# Changing a minibinder against a helix-turn-helix transcriptional regulator

The target was a helix-turn-helix transcriptional regulator from a Deltaproteobacteria bacterium.

Target sequence: MEPKDFVRAVAGRLRALRDATGLSQRQLAERAGMQICEISRIETLARSPTLHTLSRLAAGLGLRLEDMLNTDEDPKLTVLLGRLRRATPEQQHQALQRVLAEVNRAK

Starting binder sequence: EDPVDEIAELFPELFGEGEPRTMLRIMRFFRENGLIPRRARYYMQYLEEELEEARRSGGRRRERERIAERFIEFLRFYLREWRRA

Predicted starting complex, target first:
Amino acid sequence: MEPKDFVRAVAGRLRALRDATGLSQRQLAERAGMQICEISRIETLARSPTLHTLSRLAAGLGLRLEDMLNTDEDPKLTVLLGRLRRATPEQQHQALQRVLAEVNRAK
Amino acid sequence: EDPVDEIAELFPELFGEGEPRTMLRIMRFFRENGLIPRRARYYMQYLEEELEEARRSGGRRRERERIAERFIEFLRFYLREWRRA
């Protein structure tokens, strides 16, 4: 993969992950300690982010840097796994109970 | 922002497609993070084999629906074993 193609893929991934978390650019900027224009410029390919910047953005999304770089994975799956990783075992258990209750009700 | 709500809201969106790759990734997550109960190992191995076959074949809609039901069965088993830990 050419370097510019990967940068383009990462920019698209950032936008997709932000959308999957339900965050605006402003909200992500606040979490990552960045200006909103920096996020906008990265998402529109007006600026190539450093690994440090991507790490800050990933942390702001509740994800790891490697999650940001895994451009072939479904963004909603990535976000789900990040939420599960950050959750306590008790929280994971409670969330899965609710999921199963909803699935049973829909039958 | 409640982590339980965030997980519970997102999880069902991933089941609607019945995508074997998604389910395999979630099962791998459980294994990699030590979340697989000892009593689930046989059932998980069986389900992984079915998901891998469905992934290779592309899977028809009815096949994907059946596999999603088996994945939900795995989650029910996991929750029962969790309470016993």

None of these binders was made or assayed; all structures and binding effects are computed predictions.

## 1. V4A + P12L

In the binder's first helix, Val4 lay against target Gln91, Gln94 and Ala95, while Pro12 only grazed target Val99. Changing both gave a large predicted gain, and this variant became the working design.

Ala4 kept target Gln94 and Ala95, Leu12 reached target Val99 and Glu102, and binder Asp2 and Glu17 formed salt bridges with target Arg98 and Lys76, respectively. Leucine probably supplied more nonpolar contact and suited the helix better than proline, although neither change was tried alone.

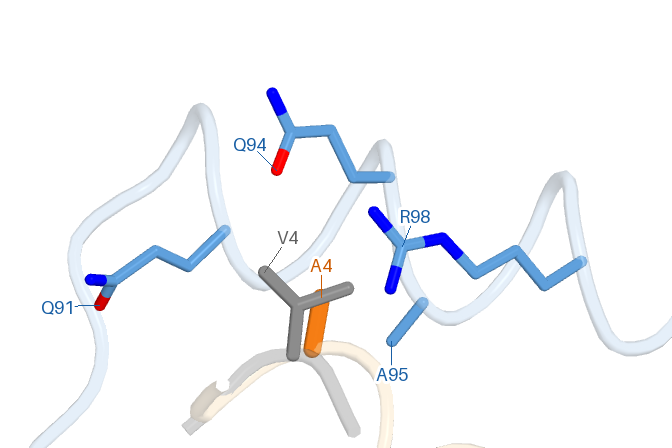
V4A beside target Gln91, Gln94, Ala95 and Arg98, with the old side chain gray, the new one orange and the target residues blue. Only one of the repeated predictions is pictured each time, with dashes for its possible hydrogen bonds; the discussion ignores those that don't recur across predictions.

## 2. T22H

Thr22, in the binder's second helix, touched target Leu77. With histidine there, predicted affinity rose sharply, and T22H joined the working design.

His22 retained Leu77 and also reached target Asp74. Its ring may suit this boundary between a nonpolar helix surface and an acidic loop. Farther away, binder Leu35 met target Pro89, and binder Trp82 met target Glu90.

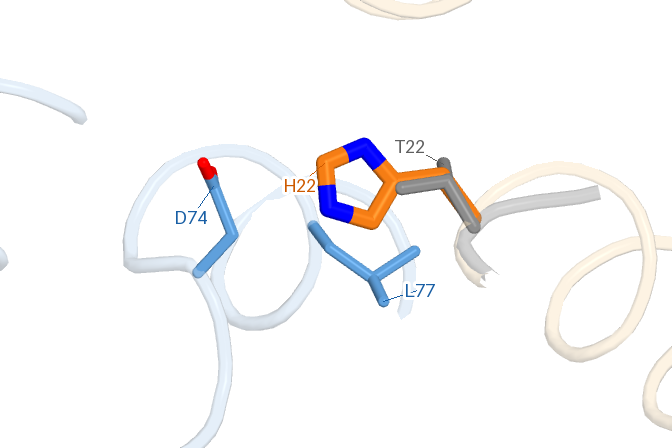
T22H with target Asp74 and Leu77.

## 3. E19N + W82Y

Both changes fell in binder loops. Glu19 had no lasting target contact, whereas Trp82 covered target Pro89, Glu90 and His93. The variant came out behind in the prediction and was set aside.

Asn19 stayed uninvolved, and Tyr82 kept only Pro89. Reduced coverage by the smaller ring was a plausible cause, but the pair did not separate the two effects.

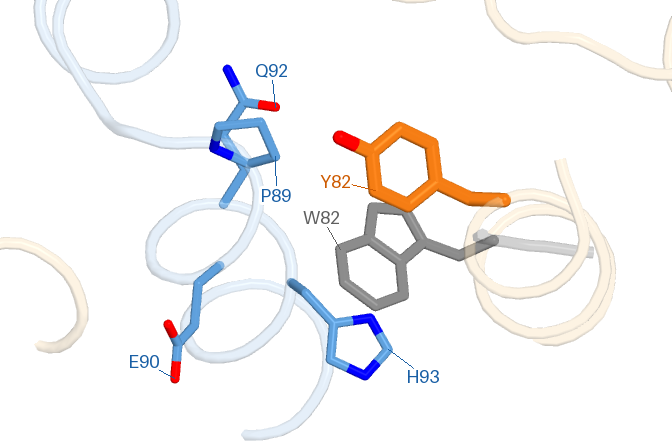
W82Y with target Pro89, Glu90, Gln92 and His93.

## 4. R25K

Arg25, in the binder's second helix, rested on target Leu77 and Leu81, near the like charge of target Arg85. Lysine left predicted affinity about the same, so arginine stayed.

Lys25 kept Leu77 and formed a salt bridge with target Glu73, but lost Leu81. Better charge pairing may have offset poorer packing.

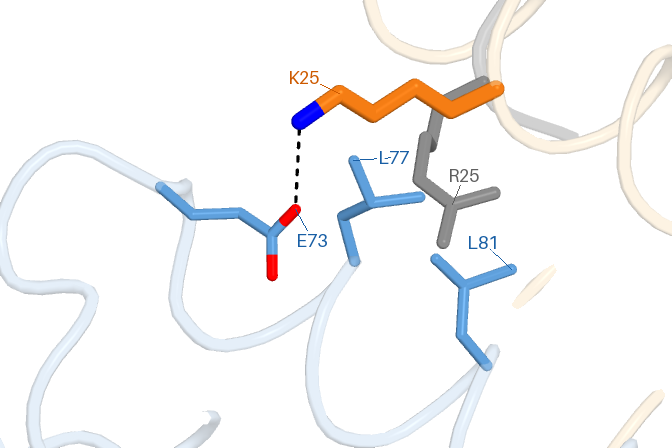
R25K with target Glu73, Leu77 and Leu81.

## 5. M44G + W82Y

Met44, in the binder's third helix, had no consistent target partner; binder Trp82 spanned target Pro89, Glu90 and His93. The calculation placed this variant roughly level with the working design, which was retained.

Gly44 made no lasting contact, and Tyr82 held only target His93, which binder Tyr78 now touched too. Binder His22 and Ile26 lost target Leu77. The contacts did not explain why these losses were tolerated.

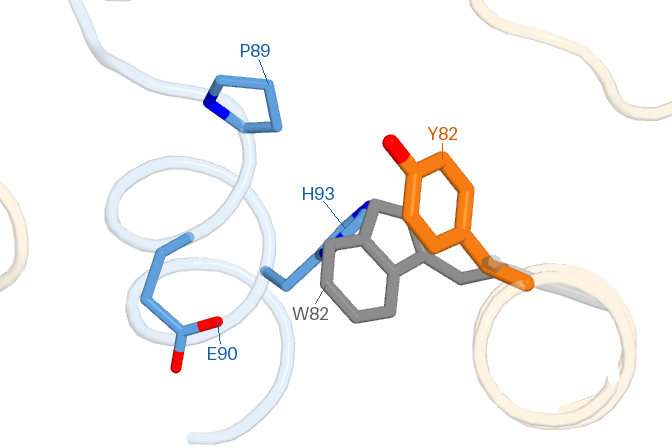
W82Y with target Pro89, Glu90 and His93.

## 6. R66A + W82Y

Arg66, in the binder's fourth helix, lay outside the interface. It was changed along with Trp82, the binder's partner for target Pro89, Glu90 and His93. Predicted affinity decreased, and neither change was kept.

Ala66 remained outside, Tyr82 touched only His93, and binder Leu35 also left Pro89. Uncovering the start of this target helix may have mattered, though a cost from R66A could not be excluded.

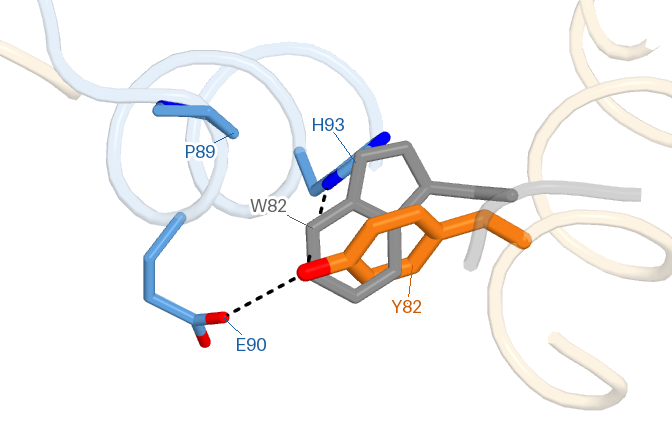
W82Y beside target Pro89, Glu90 and His93.

## 7. F15N

Phe15, in the binder's first helix, leaned on target Val103. Asparagine was disfavored by the calculation and was not adopted.

Asn15 found no stable target partner. A short polar amide probably could not replace an aromatic ring against valine, and new contacts earlier in the binder helix did not compensate.

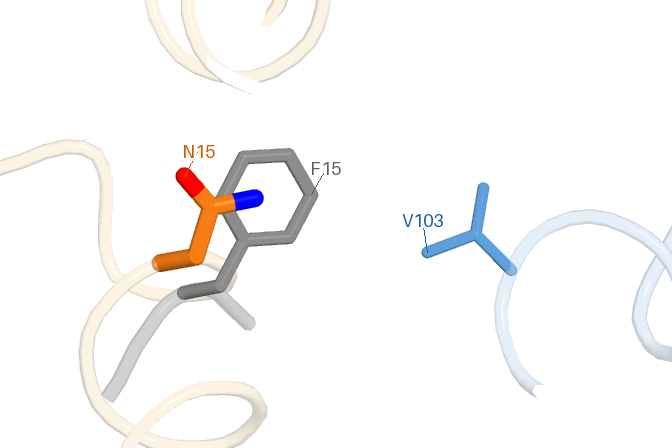
F15N with target Val103.

## 8. L14F

Leu14, also in the binder's first helix, sat among target Lys76, Leu77 and Leu80. Phenylalanine brought a predicted loss, so leucine remained.

Phe14 kept those neighbors and added target Asp74, but the salt bridge from binder Glu17 to target Lys76 disappeared, as did the contact of binder Phe30 with target Leu84. The bulkier ring may have fitted poorly among the existing side chains.

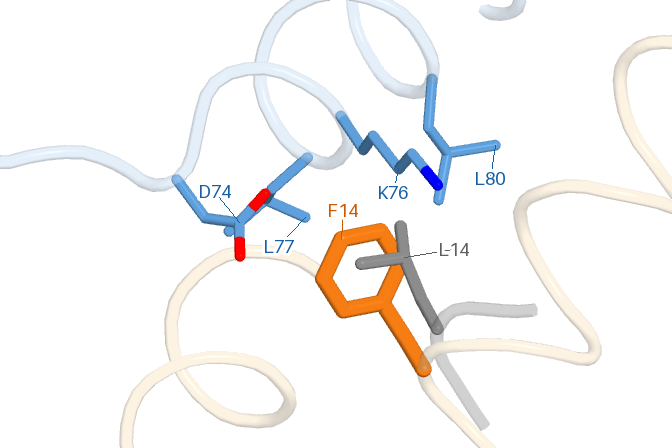
L14F with target Asp74, Lys76, Leu77 and Leu80.

## 9. W82Y

Here binder Trp82, which lay over target Pro89, Glu90 and His93, was changed alone. Predicted affinity fell, and the working design kept tryptophan.

Tyr82 reached only His93, suggesting that the larger indole covered this site better. W82Y could thus account for the losses in variants 3 and 6. Variant 5 implied that its cost depended on context, for reasons that remained unclear.

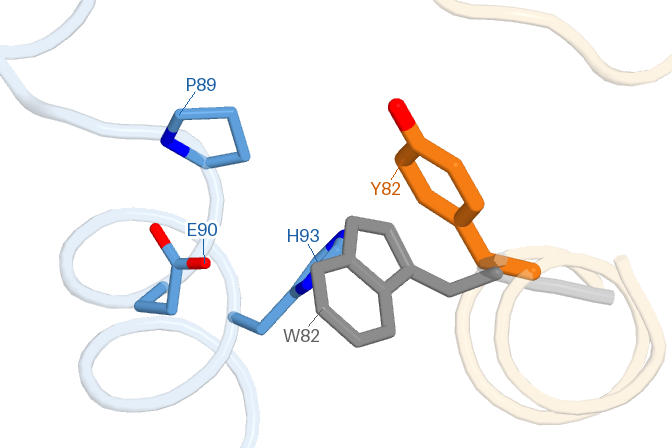
W82Y near target Pro89, Glu90 and His93.

## 10. R83D

Binder Arg83, in the terminal loop, had no persistent target contact in the working design. The aspartate variant came out behind in the prediction and was dropped.

Asp83 gained a hydrogen bond to target His93, while binder Leu35 and Trp82 lost target Pro89 and Glu90, respectively. The new bond may have been worth less than the nearby packing.

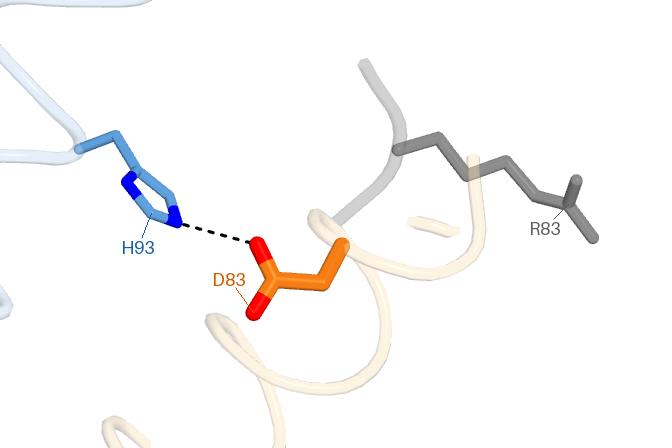
R83D with target His93, the old binder superimposed on the new pose.

## 11. Y78R

Tyr78, in the binder's fourth helix, lay against target Leu96. The calculation disfavored arginine, and the change was discarded.

Arg78 merely brushed target Gln92 and Leu96, and binder Phe30 lost target Leu84 and Leu96. A flexible, charged side chain probably supported this hydrophobic cluster less well than a ring.

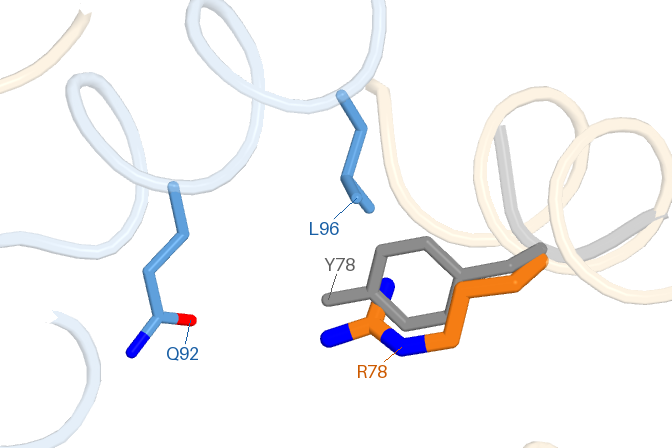
Y78R with target Gln92 and Leu96.

## 12. L14F + R25K

Binder Leu14 touched target Lys76, Leu77 and Leu80, and binder Arg25 touched target Leu77 and Leu81. Changing them together caused a large predicted loss, and the pair was not kept.

Phe14 again added target Asp74, while Lys25 traded Leu81 for a salt bridge with target Glu73. The cost exceeded what the single changes had suggested. Since both positions bordered Leu77, each may have made the other harder to accommodate.

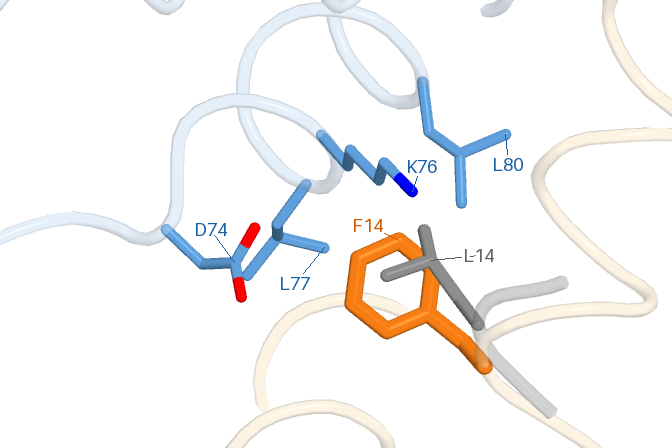
L14F beside target Asp74, Lys76, Leu77 and Leu80.

## 13. R84Y

Arg84, in the binder's terminal loop, made only glancing contact with target Glu90. Predicted affinity decreased with tyrosine, so arginine was retained.

Tyr84 did not settle against the target, and binder Trp82 lost Glu90. Removing a positive charge near that glutamate may have contributed, although the original contact was marginal.

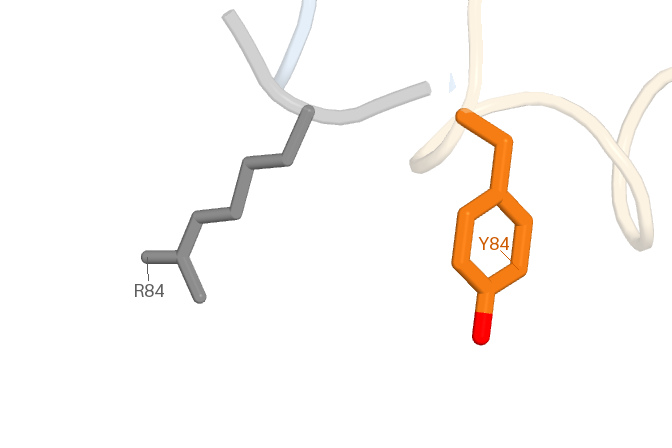
R84Y, with the old binder overlaid on the new pose and no target residue near enough to draw.

## 14. P3K

Pro3 began the binder's first helix and touched target Gln91. With lysine, predicted affinity fell steeply, and the variant was set aside.

Lys3 still touched Gln91, so local contacts did not explain the drop, though distant ones were lost, including binder Glu17 with target Lys76. Proline often suits a helix's first turn, where positive charge opposes the helix dipole, so the cost may have been structural.

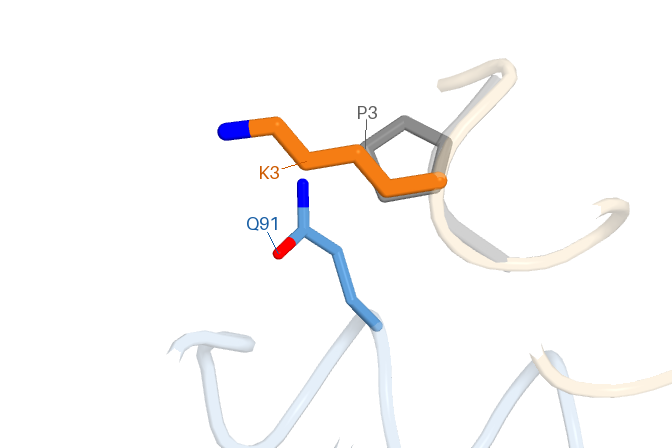
P3K with target Gln91.

## 15. F11I + L14F

In the binder's first helix, Phe11 contacted target Leu80, Leu96 and Val99; one turn along, Leu14 contacted target Lys76, Leu77 and Leu80. Predicted affinity was essentially unchanged by the pair, and the working design stood.

Ile11 kept Leu80 and Val99 but lost Leu96, while Phe14 had the same partners as leucine. Because L14F alone had been disfavored, the smaller residue at position 11 may have made room for the ring.

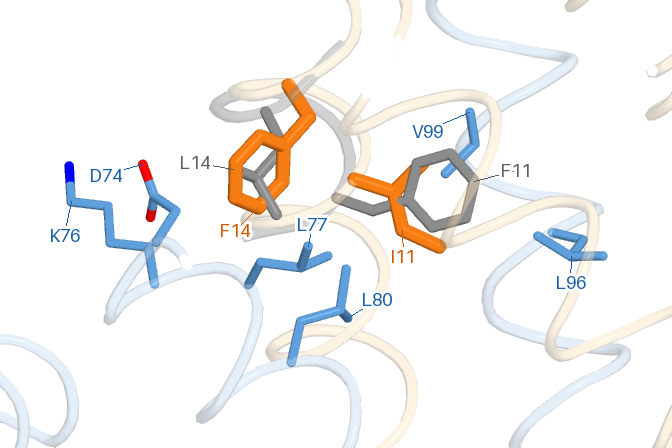
F11I + L14F with target Asp74, Lys76, Leu77, Leu80, Leu96 and Val99.

## 16. A85G

Ala85, the binder's last residue, had no regular contact with the target. Glycine gave a predicted loss and was not carried forward.

Gly85 had no partner either, but binder Leu35 and Trp82 lost target Pro89 and Glu90, respectively. A more flexible tail was one possible cause; no direct interaction explained the result.

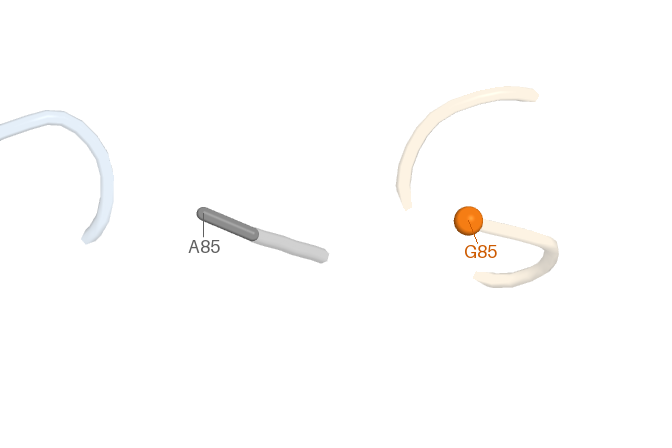
A85G, with the old binder superimposed on the new pose and no target residue within drawing range.

## 17. L12A + F29Y

Binder Leu12 lay against target Val99 and Glu102, and Phe29, in the binder's second helix, against target Leu81, Leu84 and Arg85. This variant came out far behind in the prediction and was discarded.

Ala12 scarcely reached Glu102. Tyr29 preserved the ring's contacts and added a hydrogen bond to the backbone of target Arg85. Losing the leucine's packing was a likely cause, consistent with variant 1, but a penalty for burying the new hydroxyl was also possible.

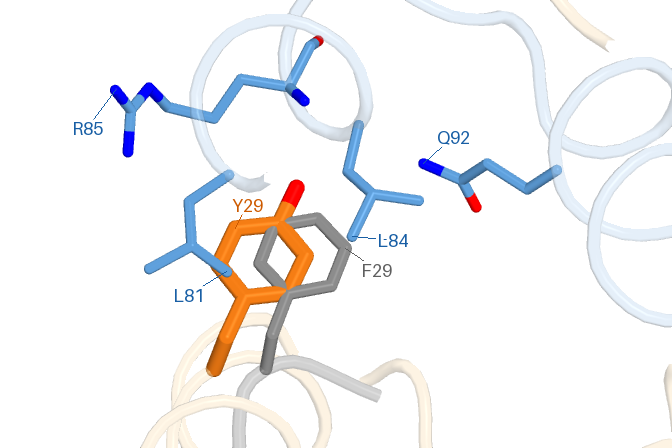
F29Y with target Leu81, Leu84, Arg85 and Gln92.

## 18. L14E

Binder Leu14, lodged among target Lys76, Leu77 and Leu80, was changed to glutamate. The calculation strongly disfavored this variant, and leucine stayed.

Glu14 held only Leu77 and lay near the negative charge of target Asp74, while binder Leu10 and Glu17 lost target Lys76. Charge repulsion probably compounded the loss of hydrophobic contact.

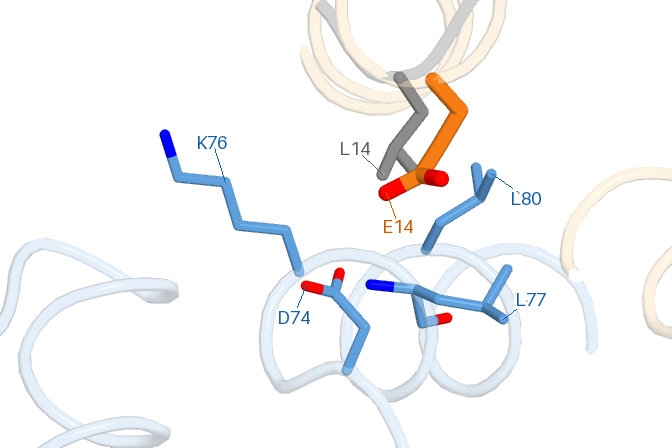
L14E with target Asp74, Lys76, Leu77 and Leu80.

## The resulting design

The best design overall was variant 2, carrying V4A + P12L + T22H. Its predicted affinity was far above that of the starting binder, and its interface was modelled with confidence.

Final binder sequence: EDPADEIAELFLELFGEGEPRHMLRIMRFFRENGLIPRRARYYMQYLEEELEEARRSGGRRRERERIAERFIEFLRFYLREWRRA

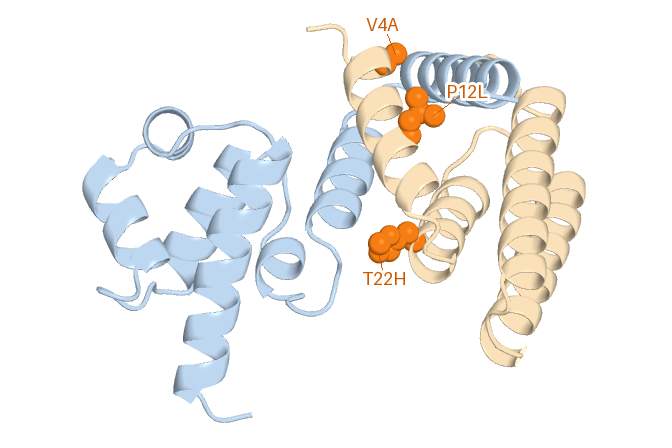
The whole final complex, with the target pale blue, the binder pale orange and side chains that differ from the start shown as orange spheres.

## What this target wants from a binder

The predictions favored broad nonpolar coverage of two target helices. Binder Leu10, Leu14, Ile26 and Phe29 covered the helix bearing target Leu77, Leu80, Leu81 and Leu84. Binder Leu12, Phe15, Leu75, Tyr78 and Leu79 covered the one bearing target Leu96, Val99, Leu100 and Val103, and binder Ile7, Phe11 and Phe30 bridged the two. At the rim, acidic binder residues paired with basic ones: Asp2 and Asp5 with target Arg98, and Glu13 and Glu17 with target Lys76. Many of these positions were never varied, so their roles rested on the modelled structure alone.

Among the binder positions varied, the calculation favored histidine at 22 and, as a pair, a small alanine at 4 with a larger leucine at 12. It also favored keeping proline at 3, leucine at 14, aromatic rings at 15 and 78, and tryptophan at 82. Phenylalanine at 14 was tolerated only alongside isoleucine at 11, while position 25 accepted either arginine or lysine when Leu14 was present.

The predictions argued against the polar or charged replacements tried at binder positions 14, 15 and 78, and against the changes tried in the tail at 83 to 85. An added hydrogen bond or salt bridge was no assurance of a predicted gain: the bridge from binder Arg25 to target Glu73 appeared in many disfavored variants, often as binder Phe30 and Leu35 lost their contacts with target Leu84 and Pro89. Preserving the nonpolar packing was the better guide to predicted affinity.